Side-chain changes in a minibinder against a RimI-like acetylase

The target is a bacterial ribosomal protein S18 acetylase RimI-like enzyme.

Target sequence: METLRELLIEDYEQCMELWGNTEGMALSDADSKESIYRYLVRNPGMSFVATEGDRVIGTILCGHDGRRGYIYHVAVDTAYRGRAIGQKLAKAGLDKLREEGIAKCHIMVIEENEIGNYFWAKSGWSRRDGILLYSSNT

Starting minibinder sequence: SKSEYESSQIKLGIDYMYNLYYTIKERGDGKVDEEELKEVKEAIALLKKNIDNPYYREDFEELISLLEEILAAQ

Every structure here is predicted, and every binding outcome is inferred from those structures rather than measured.

The first mutant is Y18Q+E39D. Binder Y18, in helix 1, rests against target R81, and binder E39, in helix 2, against target K122. The pair gives a predicted gain and becomes the current lead. Q18 hydrogen-bonds to R81 and reaches target G82, while the shorter D39 forms a salt bridge with K122 and a backbone hydrogen bond to target Y118. Better polar pairing probably helps, though this mutant cannot separate the changes.

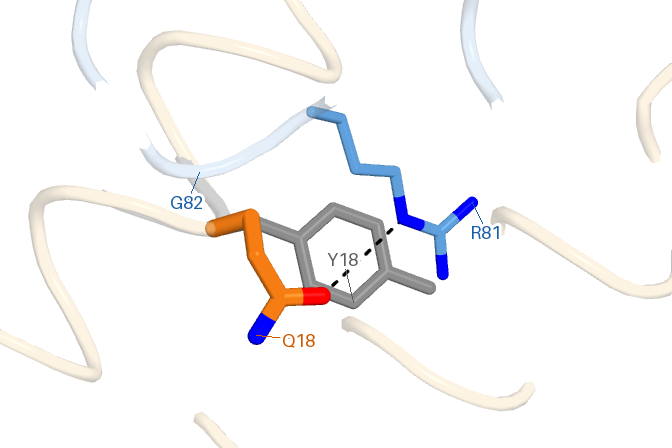
Y18Q beside target R81 and G82, with the old side chain gray, the new one orange and target residues blue. The close-ups each come from a single predicted structure, whose polar contacts are dashed; the text follows the consensus of the predictions, so the two can differ.

S7T adds a methyl group in the binder's N-terminal loop, where serine grazes target E23 and G24. The mutant scores level with the current lead and is not kept. Threonine also brushes target T22 and M25, but these contacts seem too light to matter.

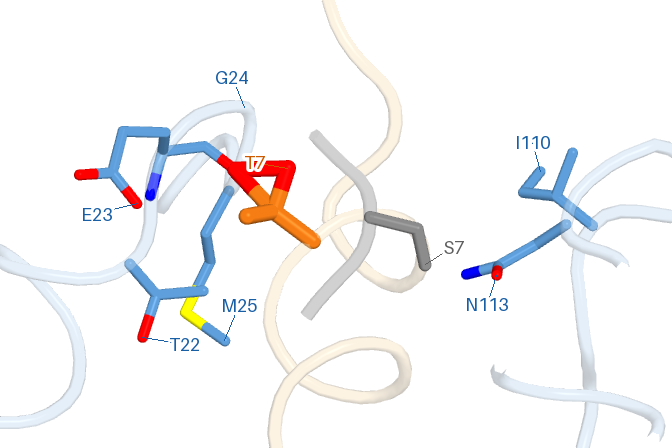
S7T near target T22, E23, G24 and M25.

Q18D+Y55K changes the glutamine bonded to target R81 and a binder loop tyrosine lying against target E23. It underperforms in silico. D18 makes a salt bridge with R81, but K55 finds no lasting partner, and binder D15 and Y22 lose contact with target V76 and G82, respectively. Either change could be responsible; evidently, placing opposite charges near each other does not ensure a gain.

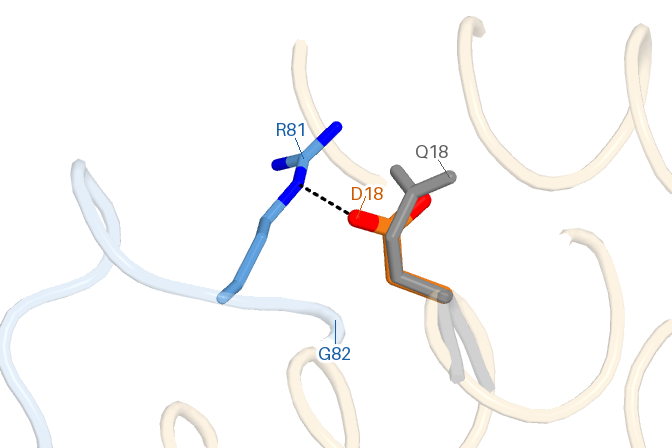
Q18D beside target R81 and G82.

Y55N alone replaces the ring against target E23 with a small amide. Predicted binding is essentially unchanged, and the current lead stays. Asparagine still touches E23, suggesting that this position does not need an aromatic ring.

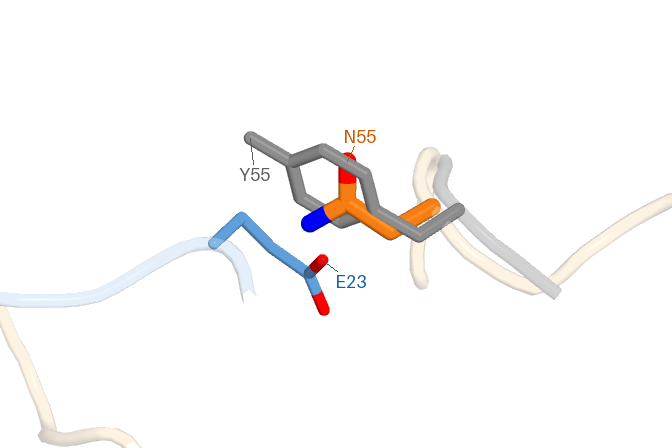
Y55N next to target E23.

In E6V+L46E, binder loop residue E6 starts without a stable contact, while L46 in helix 2 lies against target E114 and Y118. The result is a predicted loss. V6 reaches target I110, but E46 puts a negative charge near E114, and binder K49 loses its salt bridge to that residue. Repulsion is a plausible cause, although the valine may contribute.

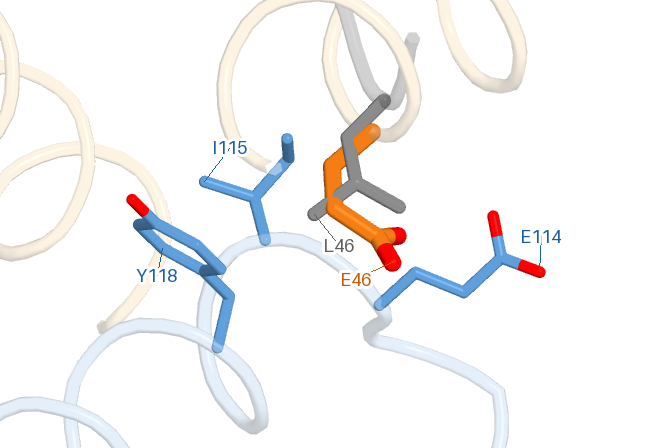
L46E facing target E114, I115 and Y118.

Q9N+Y16F shortens a binder loop residue touching target V109 and removes the hydroxyl from a helix 1 ring set among target Q87, Y118, F119 and K122. It ties with the current lead and is set aside. N9 adds contact with target G116 and a hydrogen bond to target W120. F16 keeps the same neighbours, so the ring may matter more than its hydroxyl.

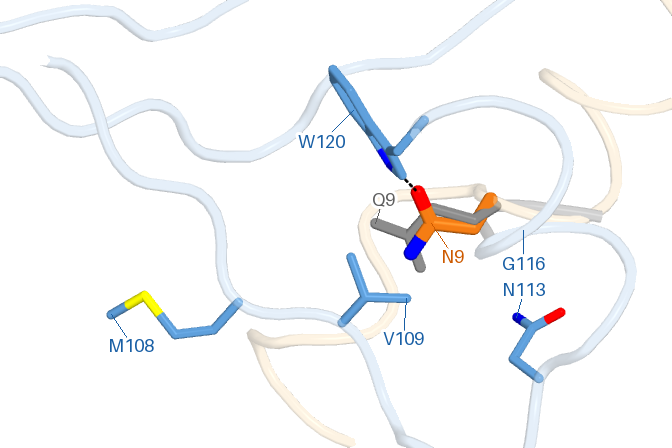
Q9N among target V109, G116 and W120.

Y55E puts an acid in place of the tyrosine against target E23. There is no clear predicted change, and tyrosine stays. E55 sits close to the like charge of E23 without evident cost, perhaps because both lie in loops that can adjust.

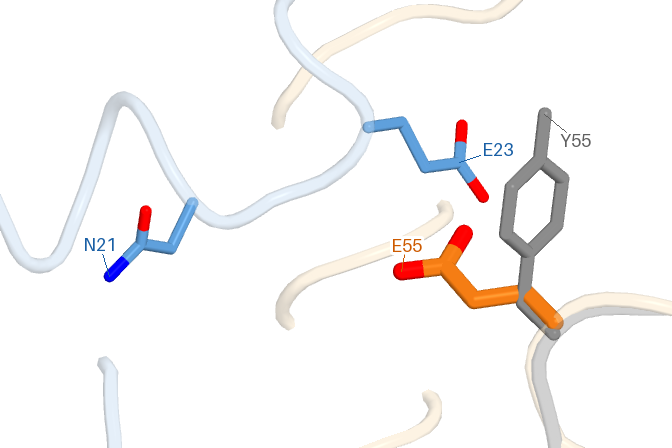
Y55E near target N21 and E23.

D15M+Y55R again changes the neighbour of target E23, along with a helix 1 aspartate that hydrogen-bonds to the target backbone from G82 through G86. This mutant is expected to be a weaker binder. R55 gains a salt bridge with E23, but M15, lying against target V76, T78 and R81, makes none of those backbone bonds. A run of backbone NH groups suits a carboxylate, so losing D15 is the likelier cause, though it is not tested alone.

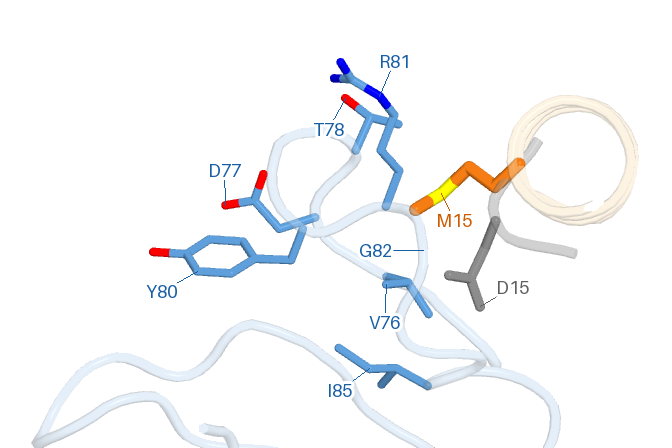
D15M with target V76, T78, R81, G82 and I85.

S8D changes a binder loop serine that only skims target T22. It scores about the same as the current lead and is dropped. Aspartate settles against target T22 and M25, while binder N19 loses contact with target A84. These small shifts may offset one another.

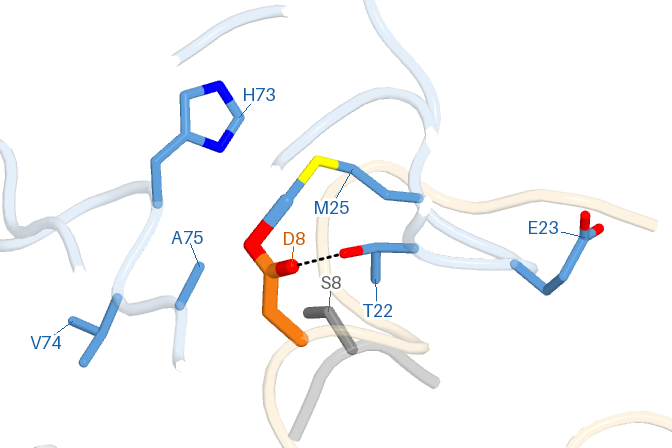
S8D near target T22, M25 and V74.

Q9H replaces the loop glutamine touching target V109. It outperforms the current lead in silico and takes its place. Histidine fits against target I107, V109 and W120 and hydrogen-bonds to W120, while binder S8 gains a bond to the backbone of target V74. A flat, polar ring seems to offer both packing and hydrogen bonding here.

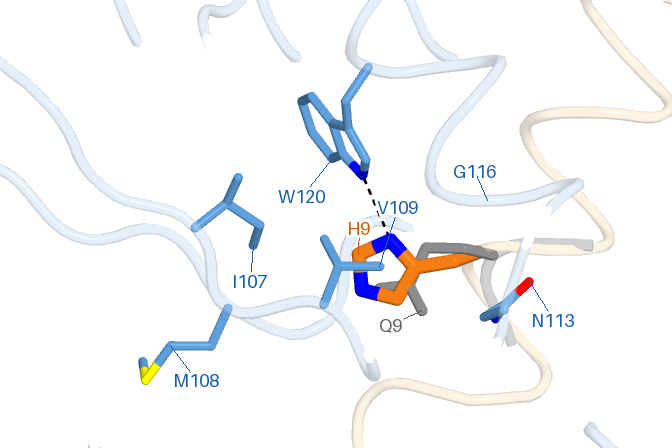
Q9H among target I107, V109 and W120.

H9L exchanges that ring, with its contacts to target I107, V109 and W120, for a branched hydrocarbon. The predicted loss is large. Leucine still touches V109 and W120, but its side chain cannot hydrogen-bond, and binder I10, L12 and D15 also lose contacts. The position appears to prefer a polar side chain, which may help seat the start of helix 1.

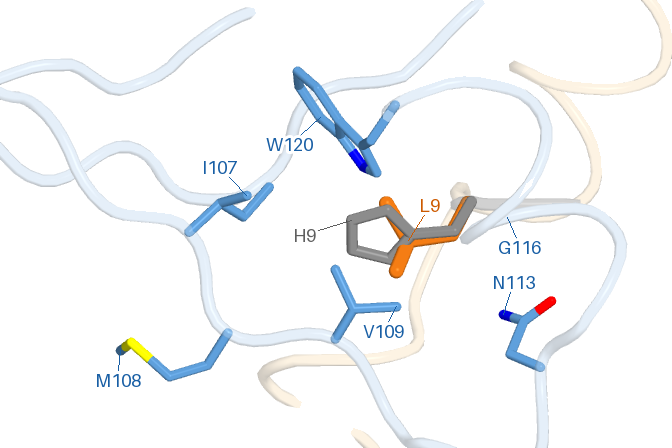
H9L among target I107, V109 and W120.

Q18Y restores the starting tyrosine where glutamine bonds to target R81 and touches target G82. It scores below the current lead. Tyrosine only leans on R81, without the hydrogen bond or the G82 contact. This reversal isolates a benefit from Q18, probably from the fit of its amide, and leaves the value of D39 open.

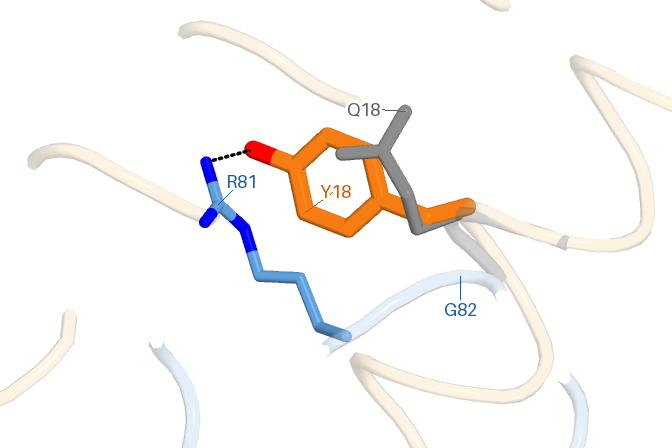
Q18Y beside target R81 and G82.

Next comes E6D+K11E. Binder E6 now touches target I110 and bonds through its backbone to target N113, while K11 in helix 1 bonds to target N21 and T22 and touches T78. The mutant scores above the current lead and replaces it. D6 hydrogen-bonds to the I110 backbone, and E11 trades the lysine's bonds for a salt bridge with target R81. Either new pairing could explain the gain.

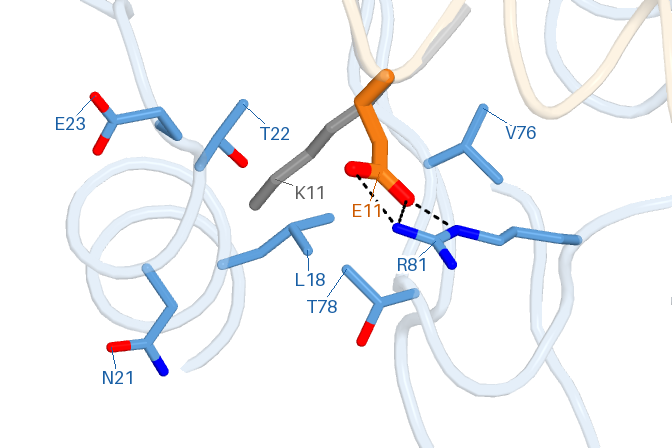
K11E with target N21, T22, T78 and R81.

D6F+Y55N changes the aspartate bonded to target I110 and the tyrosine against target E23. A predicted loss follows. N55 hydrogen-bonds to E23, while F6 touches I110 and makes a backbone bond to target N113, but gives up the bond to I110. Since Y55N was neutral earlier, suspicion falls on the bulky, nonpolar F6.

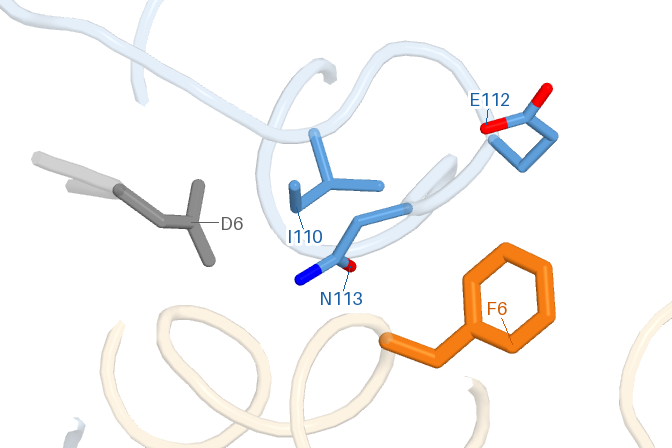
D6F near target I110, E112 and N113, with the old binder laid onto the new pose.

In S7V+E11T, binder S7 starts against target I107, paired backbone to backbone with target M108, and E11 holds its salt bridge to target R81. The mutant underperforms in silico. V7 pairs with the backbone of target G24 instead, and T11 makes only glancing contact with target T22 and R81. The rearranged loop, the looser contact at position 11, or both may be to blame.

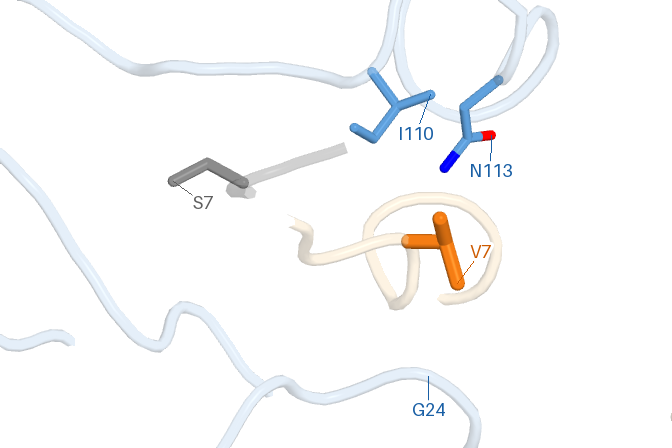
S7V near target G24, I110 and N113, with the old binder laid onto the new pose.

E11N+E58K changes the same partner of target R81 and a helix 3 glutamate with no persistent target contact. The prediction is about even, so neither change is kept. N11 hydrogen-bonds to R81 and the backbone of target V76, plausibly making up for the salt bridge. K58 remains unengaged.

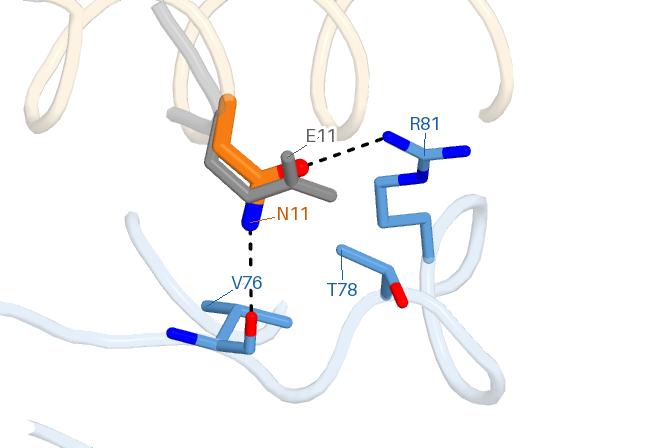
E11N with target V76, T78 and R81.

H9Q restores the starting glutamine; in the current lead, the histidine has shifted to lie against target T22 and M25. The mutant scores about level, and H9 stays. Glutamine returns to target V109. Histidine's earlier advantage may depend on the loop's arrangement, since its bond to target W120 is already absent before this change.

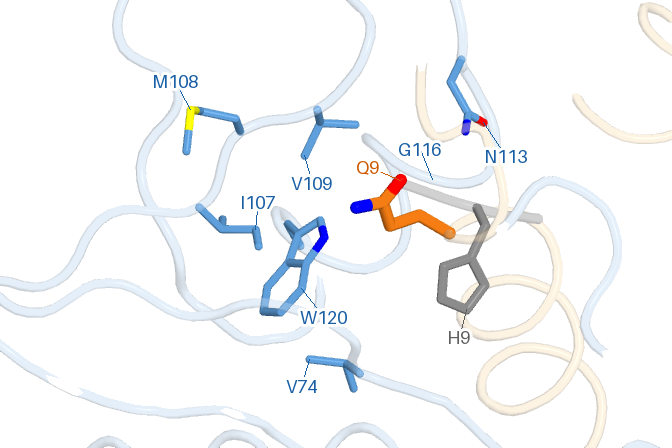
H9Q with target V74, I107, V109 and W120.

E11N alone removes the charge that pairs with target R81, next to target T78. Predicted binding holds steady, and the current lead is retained. Asparagine again bonds to R81 and the target V76 backbone, supporting the idea that a well-placed neutral amide can substitute for the acid.

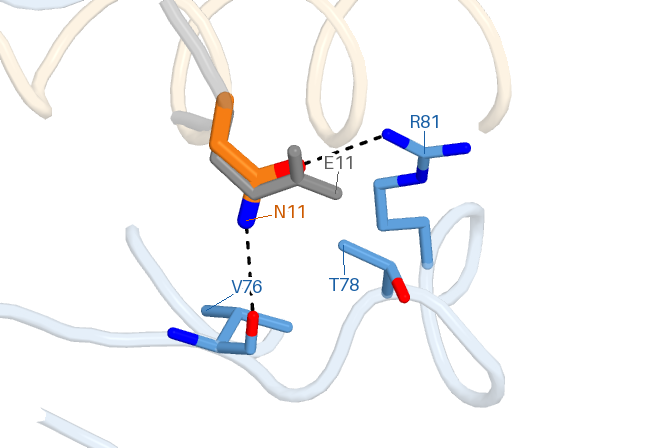
E11N beside target V76, T78 and R81.

L12F enlarges a helix 1 side chain nestled against target V74, F119 and W120. It brings neither a predicted gain nor a loss, so leucine stays. Phenylalanine adds contacts with target A75, V76 and G86 but leaves W120. This largely hydrophobic patch seems to accept either shape.

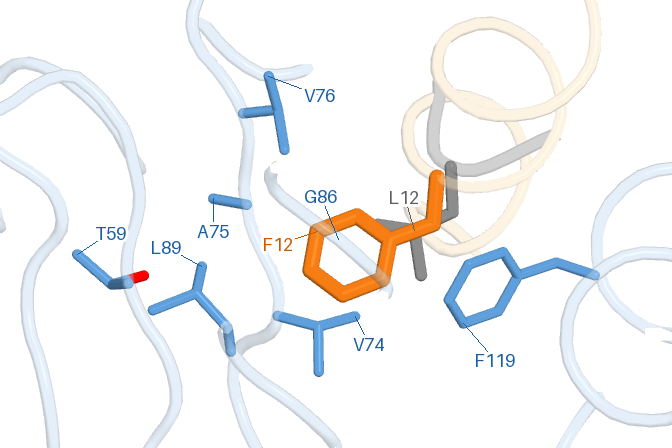
L12F among target V74, A75, V76, G86 and F119.

The best design overall carries E6D+Q9H+K11E+Y18Q+E39D. It is expected to be a much stronger binder than the start, and its interface is predicted with confidence.

Final sequence: SKSEYDSSHIELGIDYMQNLYYTIKERGDGKVDEEELKDVKEAIALLKKNIDNPYYREDFEELISLLEEILAAQ

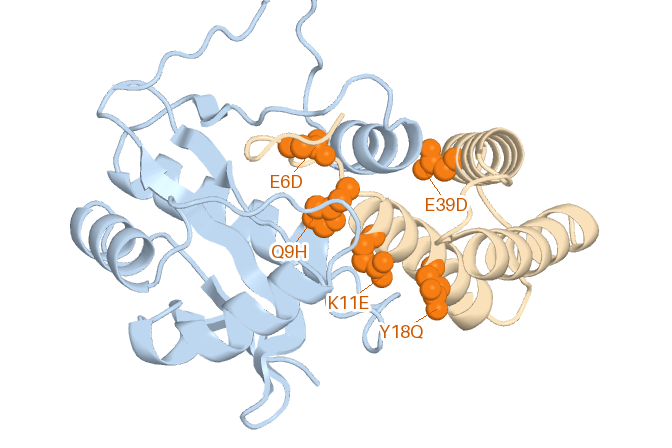
The final complex, with the target pale blue, the binder pale orange and side chains that differ from the start as orange spheres.

The predictions favor a binder anchored by helix 1. Position 12 takes a hydrophobe, leucine or phenylalanine, against target V74 and F119. Position 15 appears to want aspartate for the target backbone around G82 to G86, and position 16 holds an aromatic ring near target Y118 and K122. Beside target R81, glutamine is preferred to tyrosine at binder position 18, while glutamate and asparagine serve equally at 11. Binder D59 also pairs with R81, though its contribution is untested.

On helix 2, the favored design keeps L46 against target E114 and Y118, with K49 paired to E114 and the acids D39 and E42 paired to target K122. In the binder's N-terminal loop, the predictions lean toward aspartate at 6 and serine at 7, on evidence from paired changes, and toward a polar residue at 9, where histidine matches or beats glutamine depending on its neighbours. Position 55 tolerates several side chains.

The clearest thing to avoid is leucine at binder position 9, followed by tyrosine at 18. With less certainty, because each came with another change, the predictions also discourage methionine at 15, an acid at 18 or 46, a hydrophobe at 6, and valine at 7 combined with threonine at 11.